# An antibody Fv against Salinibacter ruber RuvA

The target is RuvA, a subunit of the Holliday junction branch migration complex.

Target sequence: MIDYVSGTLVDKTTDSALVDVNGLGYRVHVPTSTYKRLPDTDEEVTLHTYHYLREDDESLYGFATKAERTVFETMTGVSRVGPKLALSALSAMTPTELRDHVMEGDKSRLTQISGVGTKTADRLIVELRDRLADLDVLEDTSPLSGGSDARAEARADALEALTELGLSKADAERSIRQVLRDNAGIQSADELVRRALKADQE

Starting Fv: VH: QVQLQESGPGLVRPSQTLSLTCTVSGYSISSGYYWSWVRQPPGRGLEWIGYIYYSGSTTYNPSLKSRVTMLRDTSKNQFSLRLSSVTAADTAVYYCARDSYSYGSGSYYNPFDYWGQGSLVTVSS VL: DIQMTQSPSSLSASVGDRVTITCRASQSISSYLNWYQQKPGKAPKLLIYAASSLQSGVPSRFSGSGSGTDFTFTISSLQPEDIATYYCQQSYDTPLTFGQGTKVEIK

Modelled complex:
């Protein structure tokens, strides 16, 4: 129902944000990864939200990225997977990391999530494998308050350059992801483009 | 209503294999939950033996893993326990039980919500 | 393995007394702690799950609290039908483990 909230950050805790939207205060539960990206109070913020409603549980959850919200929504849509578990997962690892561990059946990595024991890890692997298989996202480090991450800017510039050079958006994203997997420290769009074009040549 | 019922021999000789079957009514064992065996020696506490997940995967107590096999027969809605090379120490009441899903505080929890009445198995020469 | 240590191992109390049993886990189990009542010759019966949630049909004199490693089970006013052995059990990680039990008797 509520897809996002955008307004003034009135208050924040390690697991929530209070956002004032023209006189309406929305308290939004957030994973630690989103909390760390929140601006100072009295600054503007936008969160992607999911309204979770059960007979005995009603809460608004918020995320820095659409990928995080998609993971949360996907996880809580699985029978016997609740919002507390989904938040713990997103607090412990990125959407891409979670997908990869589920796809590989890596129980030992999943049990490192707070509140996740062997039974819960088995349940995640069995129930989520097909639902997360198509989650194809670049890792998103964009700040929430209009600041910029040099690597995020370099990735955006490289993607634009590669598409202008004739690659499809999907091919460009795949090539950039492969380059960054092998060379995580690259912050130059020019270097990303050069290496991505070499990888695309096969 | 979900009901669990143990069946099998009440007397087993040392070194032989103990075999028990749990018959489940009111729920298909391939549709959900973990299905467990728990035992209790006379006058003693409870020991979890293992479970079989509704998908068919099994997990056993490491203390018994070398001697335990659990199987299911979905056509009869049954799951079974085999414990090999038994000794007098394996004399116990054997329970089958369901690991439920109970929601609370944003999470699902797995208590044992349904139990069979228990079957005493005596290991005696 | 997660060891569950119950205290006391037995107790004797009068009808109407408040009874308290403790359970300690060897590592954090969050709130994945259940309490069972077992009467002689019977299967265990679930009383409390998730440390503090009362199972349907269980009298309100039974309660539980705690999280992490330290848990408490309370009978607010002991009744004659509460004579039983009580077990805590963690469902956080395998092997699933029980406390050694607490036998409750009427004095």
């Amino acid at each position: 129902m509520i897809d996002y909230v955008s307004g003034t950050l009135v208050d924040k805790t390690t697991d929530s944000a209070l956002v004032d939207v023209n006189g309406l205060g929305y308290r939004v539960h957030v994973p630690t990864s989103t909390y760390k990206r929140l601006p100072d109070t009295d600054e503007e913020v936008t969160l992607h939200t999911y309204h979770y409603l059960r007979e005995d549980d009603e809460s608004l959850y918020g995320f820095a990225t659409k990928a995080e919200r998609t993971v949360f929504e996907t996880m809580t849509g699985v029978s016997r997977v609740g919002p507390k578990l989904a938040l713990s997962a997103l607090s412990a690892m990125t959407p891409t990391e979670l997908r990869d561990h589920v796809m590989e059946g890596d129980k030992s990595r999943l049990t490192q999530i707070s509140g996740v024991g062997t039974k819960t890890a088995d349940r995640l692997i069995v129930e989520l494998r097909d639902r997360l298989a198509d989650l194809d996202v670049l890792e998103d480090t964009s700040p929430l308050s209009g600041g910029s991450d040099a690597r995020a800017e370099a990735r955006a510039d490289a993607l634009e350059a590669l598409t202008e050079l004739g690659l499809s958006k999907a091919d460009a994203e795949r090539s950039i992801r492969q380059v960054l997997r092998d060379n995580a420290g690259i912050q130059s769009a020019d270097e990303l483009v050069r290496r991505a074009l070499k990888a695309d040549q096969e | 209503q979900v009901q669990l019922q143990e069946s099998g021999p009440g007397l087993v000789r040392p070194s032989q294999t103990l075999s028990l079957t749990c018959t489940v009514s009111g729920y298909s064992i391939s549709s959900g939950y973990y299905w467990s065996w728990v035992r209790q020696p006379p006058g003693r506490g409870l020991e979890w033996i293992g479970y079989i997940y509704y998908s068919g995967s099994t997990t056993y107590n490491p203390s018994l893993k070398s001697r335990v096999t659990m199987l299911r027969d979905t056509s009869k809605n049954q799951f079974s326990l085999r414990l090999s090379s038994v000794t007098a120490a394996d004399t116990a009441v054997y329970y089958c039980a369901r690991d439920s899903y109970s929601y609370g505080s944003g999470s699902y929890y797995n208590p044992f919500d349904y139990w069979g009445q228990g079957s005493l198995v005596t290991v005696s020469s | 393995d997660i060891q569950m240590t119950q205290s006391p191992s037995s107790l004797s109390a009068s009808v109407g007394d408040r009874v308290t049993i403790t359970c300690r886990a060897s590592q954090s189990i969050s709130s994945y702690l259940n309490w069972y009542q077992q009467k002689p010759g019977k299967a265990p019966k679930l009383l409390i799950y998730a440390a503090s949630s009362l199972q349907s049909g269980v009298p309100s004199r039974f309660s539980g609290s705690g999280s992490g490693t330290d848990f408490t089970f309370t009978i607010s006013s002991l009744q004659p039908e509460d004579i039983a052995t009580y077990y805590c059990q963690q469902s956080y990680d395998t092997p699933l483990t029980f406390g050694q039990g607490t036998k409750v008797e009427i004095k």

The site centers on two stretches of RuvA. One runs from a loop containing R80 into a helix at P83, K84 and L85. The other runs from the G115–G117 loop into a helix bearing T118, K119, D122, R123, V126 and E127. Nearby are Y52, R54, D56 and D57.

Binder residues carry H: for the heavy chain or L: for the light chain, and target residues have no prefix. Numbering is sequential along each chain and follows no antibody scheme. None of these binders has been made or assayed; all structures and binding effects are computed. Each mutant is built from, and compared with, the best design so far, called the reference. The first reference is the starting Fv, which cannot be placed reliably on RuvA.

## CDR-H1, CDR-H3 and the basic patch

With H:G32D, H:S102Y and H:S107D, predicted affinity stays as poor as at the start. The mutant adds two carboxylates and an aromatic ring, but it too lacks a dependable binding mode, so there are no contacts to interpret. The starting Fv remains the reference.

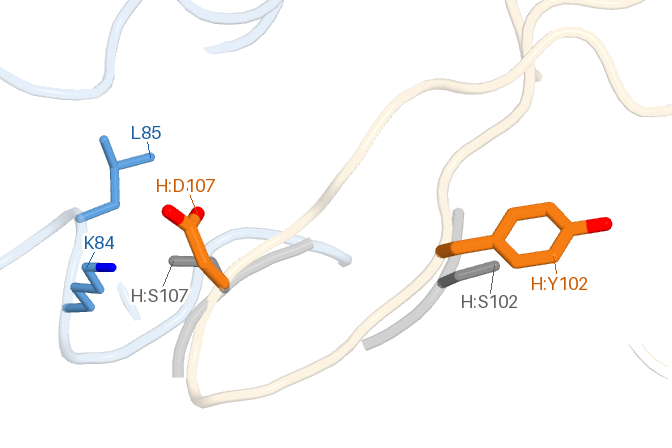
H:S107D and H:S102Y are shown with K84 and L85, with old side chains in gray, new ones in orange and target residues in blue. Here and below, any dashes link polar atoms that lie close in one sampled model; the text counts only contacts that most of the models share.

Combining H:G32D with H:G104T and H:N110E greatly increases predicted affinity. A defined complex emerges, in which H:D32 of CDR-H1 forms a salt bridge with R80. In CDR-H3, H:E110 lies against R80 and pairs with the charges of R80, K119 and R123, while H:T104 makes no lasting contact. Glutamate suits this basic cluster and is a plausible source of the gain, though its effect is not isolated. All three mutations enter the reference.

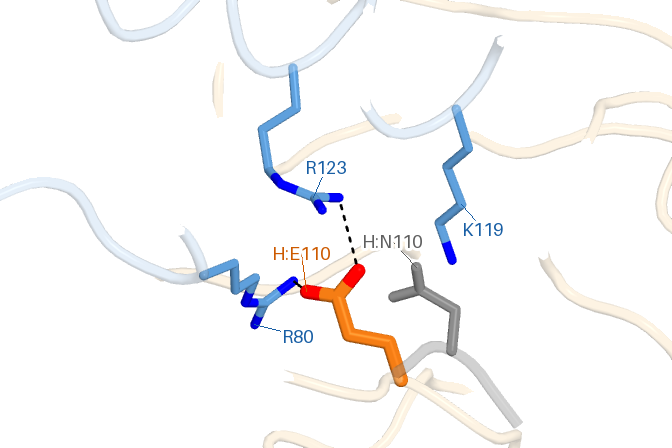
H:N110E is shown with target residues R80, K119 and R123.

For H:S57N with H:D99Q, predicted affinity is far lower. In the reference, H:S57 of CDR-H2 only grazes V126, whereas H:D99 of CDR-H3 forms a salt bridge with K119. The mutant has no reliable placement and is dropped. An amide cannot replace a carboxylate in an ion pair, so the lost charge is the likelier cause, although H:S57N may contribute.

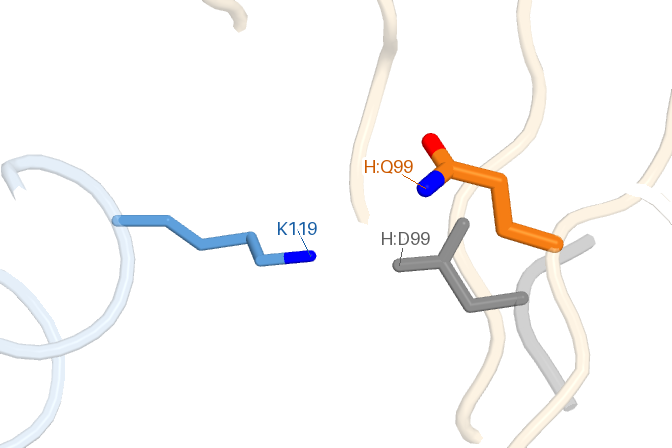
H:D99Q is shown beside target residue K119.

When H:S102Y and H:S107D are made in the present reference, predicted affinity increases. H:S107 scarcely reaches K84, but H:D107 rests against it and hydrogen-bonds to the L85 backbone. Aspartate is well suited to the exposed backbone amides at the start of a helix. Neither serine nor tyrosine at H:102 holds a target contact. Both mutations are kept, and their failure to rescue the first mutant suggests that they help only once other residues establish the complex.

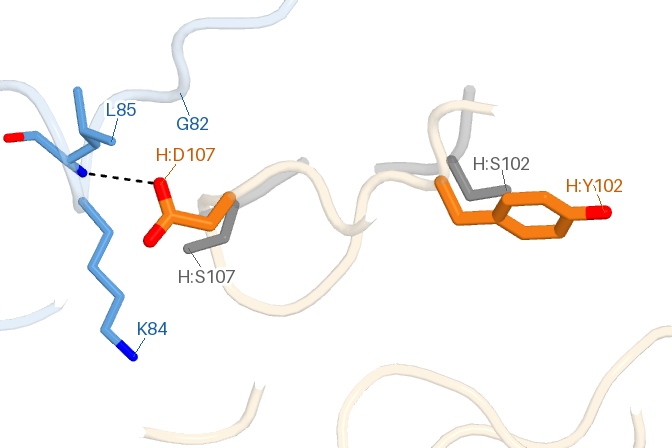
H:S107D and H:S102Y are shown with target residues G82, K84 and L85.

## Around R80 and the T118–E127 helix

H:D32G together with H:S57R decreases predicted affinity. Glycine gives up the salt bridge to R80. H:R57, replacing a serine with no stable contact, pairs with D122 but also approaches the like charge of K107. Elsewhere, contacts form around S79 and R80, while packing on R123, D57 and T118 is lost. Repulsion and rearrangement may outweigh the new ion pair, and the reference stands.

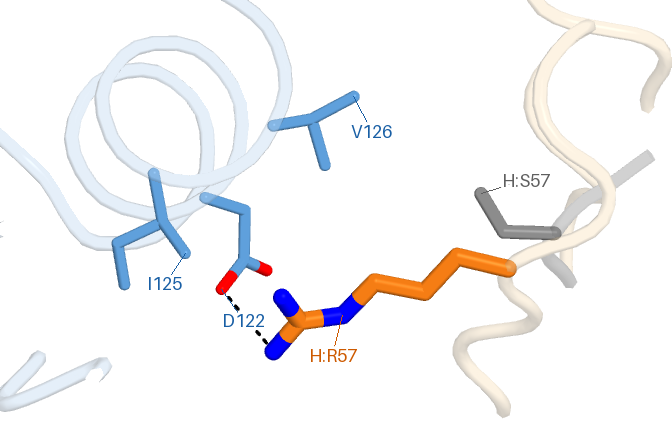
H:S57R is shown with target residues D122, I125 and V126.

The mutant carrying H:S100D, H:T104P and L:S91D has much lower predicted affinity. The original residues have little or no contact with RuvA. Now H:D100 pairs with R80, L:D91 of CDR-L3 pairs with K119, and H:P104 brushes G115. However, the Fv shifts, and despite further new bonds it loses the contacts of H:Y51 with K119, H:Y53 with E127 and H:Y103 with R54. Added salt bridges apparently do not repay the disturbed fit, which could stem from any of the mutations. None is retained.

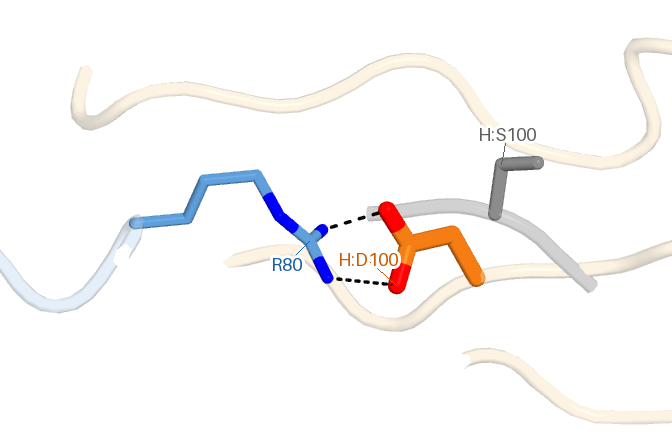
H:S100D is shown with R80, with the old binder superimposed on the new pose.

H:S55F leaves predicted affinity about the same. In CDR-H2, phenylalanine settles onto V126, which serine only skims, but H:Y103 loses its packing against D57. The hydrophobic gain and the loss elsewhere may cancel, and the reference keeps serine.

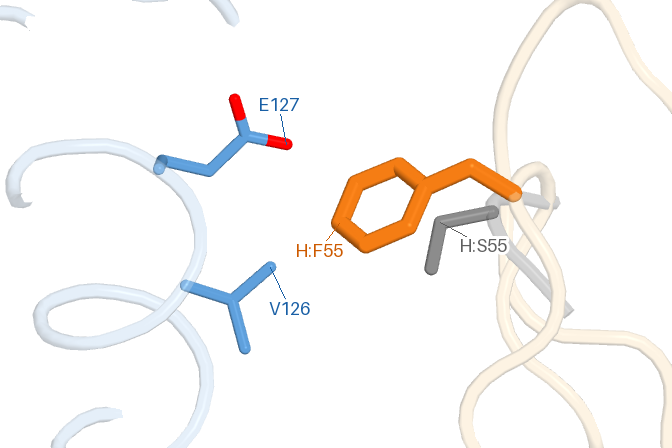
H:S55F is shown with target residues V126 and E127.

With H:D32G and H:S105K, predicted affinity is essentially unchanged. The H:D32 salt bridge to R80 disappears, lysine at H:105 touches K84 as lightly as serine does, and H:Y34 gains packing on R123. The salt bridge thus seems dispensable here, which points toward H:S57R as the cause of the earlier decrease. The mutant is not adopted.

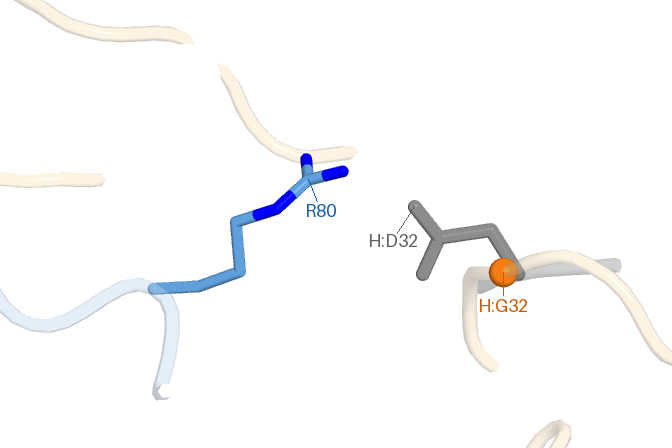
H:D32G is shown beside target residue R80.

## CDR-H3 between the strands and K84

Pairing H:Y54H with H:Y103R sharply decreases predicted affinity. Histidine loses the hydrogen bond from H:Y54 to E127. H:Y103 lies against R54, D57 and P83 and hydrogen-bonds to D57; arginine leaves P83 but engages Y52 and forms salt bridges with D56 and D57. Meanwhile, H:Y53 loses its hold on V126 and E127. The weakened CDR-H2 contacts may outweigh the new ion pairs, although the two mutations cannot be separated. Both tyrosines stay.

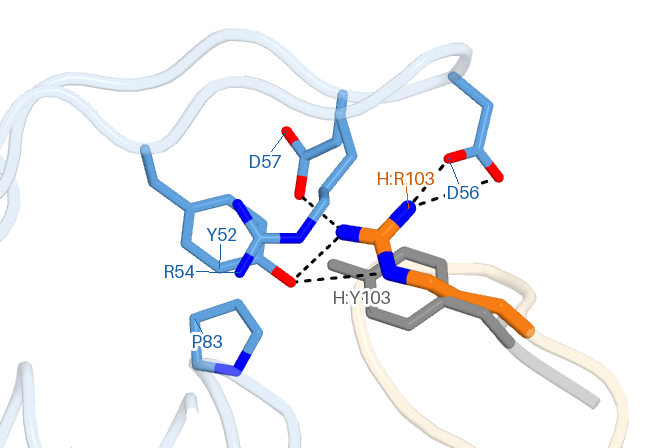
H:Y103R is shown with target residues Y52, R54, D56, D57 and P83.

For H:S100D with H:S105G, predicted affinity is higher. Local contacts hardly change: H:100 has no persistent partner, and H:105 still only grazes K84. Instead, H:D99 moves its salt bridge from K119 to R80, H:E110 trades packing on K119 for packing and an ion pair with R80, and H:Y101 leaves R123. The benefit may be indirect, with the flexible glycine letting the loop settle differently. This mutant becomes the reference.

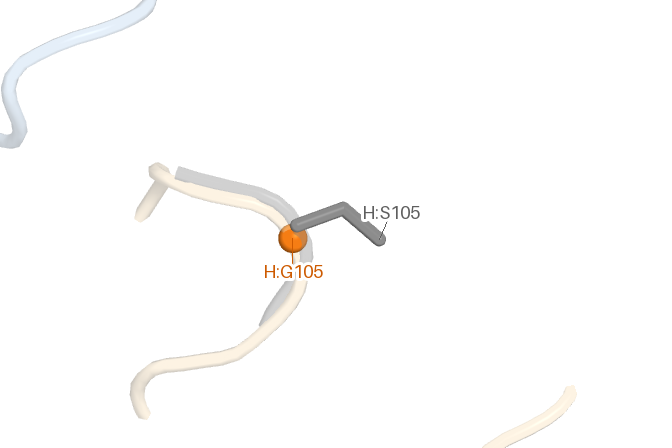
H:S105G is shown, with no target residue near enough to be drawn.

The combination of H:G105S, H:P111A and H:Y114I gives slightly lower predicted affinity. H:105 stays marginal to K84, and the other two positions have no regular target contact before or after. H:D99 and the packing of H:E110 swing from R80 back to K119, a reversal that may account for the small loss. The reference is retained.

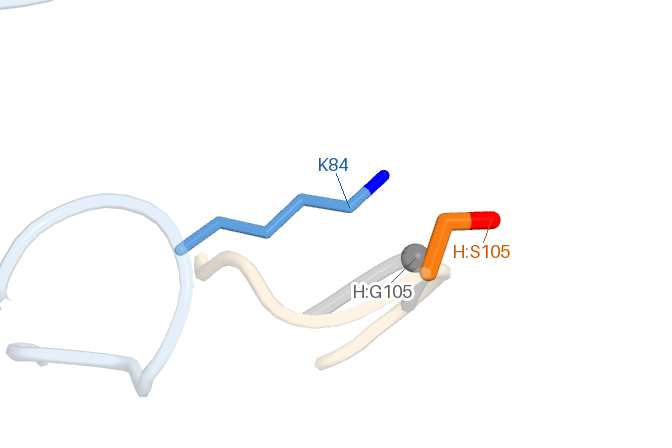
H:G105S is shown beside target residue K84.

When H:G105S accompanies H:Y108W, predicted affinity decreases greatly. H:Y108 hydrogen-bonds to R54 and lies along R80, V81 and G82. Tryptophan, larger and without the hydroxyl, keeps only R80 and V81. H:105 still just brushes K84, but the contacts of H:D99 with R80, H:Y103 with R54 and H:D107 with L85 are lost. A poorly fitting indole probably unsettles the loop, perhaps compounded by the serine, and the mutant is set aside.

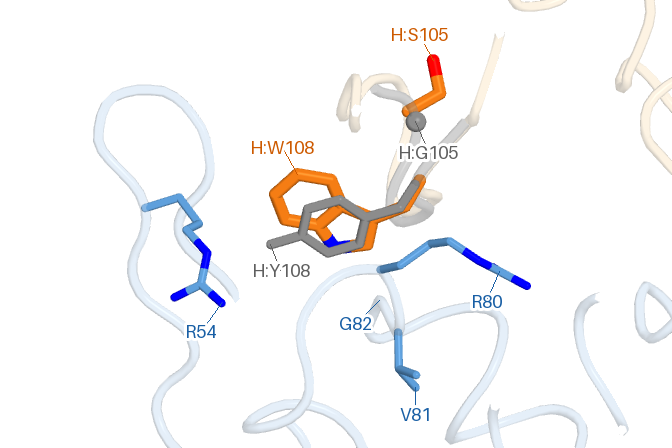
H:Y108W and H:G105S are shown with target residues R54, R80, V81 and G82.

H:T104V with H:G105S has little effect on predicted affinity. Neither threonine nor the similarly shaped valine engages RuvA consistently, and H:105 remains at the fringe of K84. The reference does not change.

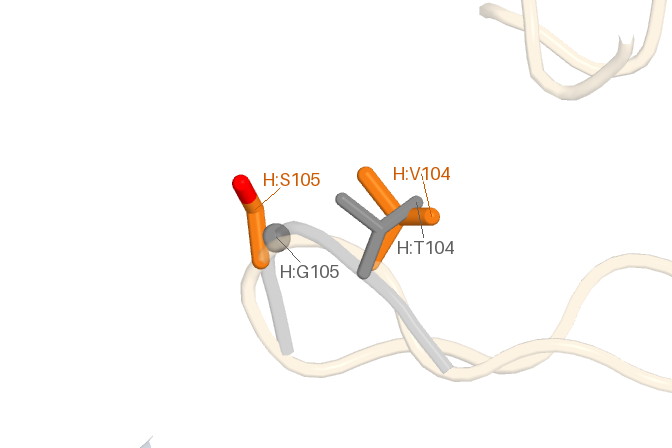
H:G105S and H:T104V are shown, with no target residue close enough to appear.

With H:G105S alone, predicted affinity is lower. Serine gains a backbone hydrogen bond with K84, and contacts appear from H:Y34 to R80 and from H:Y101 to S79. Against this, H:E110 no longer rests on R80, and L:Y92 loses its backbone bond to T118. Glycine is kept, and may help through loop geometry. Its advantage appears to depend on context, since it vanishes alongside H:T104V, which the contacts do not explain.

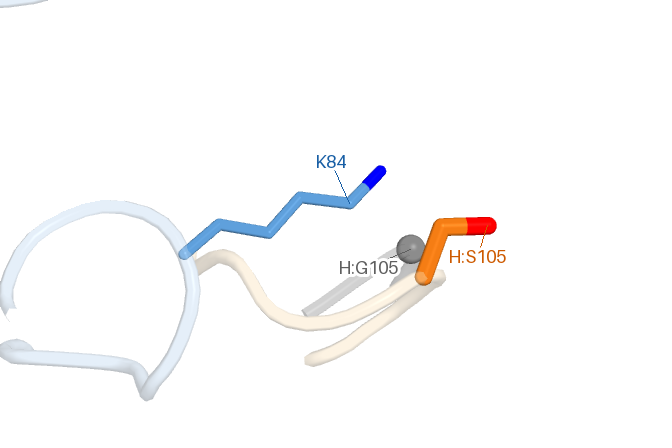
H:G105S is shown with target residue K84.

## The assembled interface

The best design carries H:G32D, H:S100D, H:S102Y, H:G104T, H:S105G, H:S107D and H:N110E. Its interface is modelled with confidence, and its predicted affinity is far higher than at the start.

Final Fv: VH: QVQLQESGPGLVRPSQTLSLTCTVSGYSISSDYYWSWVRQPPGRGLEWIGYIYYSGSTTYNPSLKSRVTMLRDTSKNQFSLRLSSVTAADTAVYYCARDDYYYTGGDYYEPFDYWGQGSLVTVSS VL: DIQMTQSPSSLSASVGDRVTITCRASQSISSYLNWYQQKPGKAPKLLIYAASSLQSGVPSRFSGSGSGTDFTFTISSLQPEDIATYYCQQSYDTPLTFGQGTKVEIK

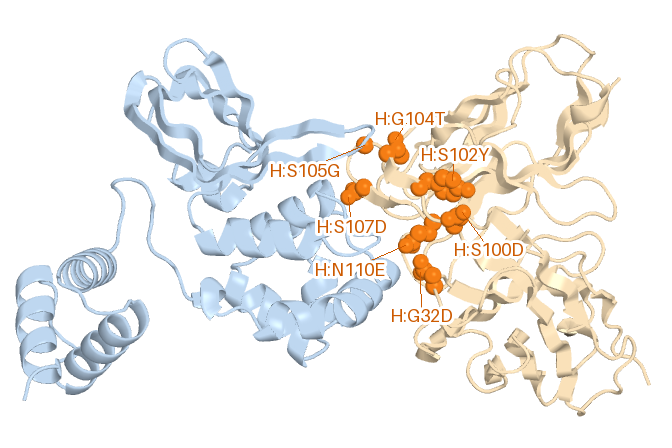
The whole final complex is shown with RuvA in pale blue, the Fv in pale orange and the side chains that differ from the start as orange spheres.

The predictions favor acidic side chains at H:99 and H:110, facing the cluster of R80, K119 and R123, with H:D32 as an apparently optional addition. They also favor aspartate at H:107 beside K84 and L85, and generally glycine at H:105. H:D100, H:Y102 and H:T104 arrive with other mutations and have no separately established benefit.

Tyrosines carry much of the remaining modelled interface: H:Y34 and H:Y51 on K119, H:Y53 and H:Y54 at E127, H:Y101 on R80, H:Y103 at D57 and P83, and H:Y108 between R54 and the R80 loop. L:Y92, L:D93 and L:T94 hold the region around T118.

The changes to avoid are those found in mutants of lower predicted affinity, mostly in combination: neutralizing H:D99, enlarging H:Y108, replacing H:Y54 and H:Y103 together, placing arginine at H:57, or combining proline at H:104 with aspartate at L:91. On this surface, the predictions favor preserving the fit of the tyrosines over adding salt bridges at their expense.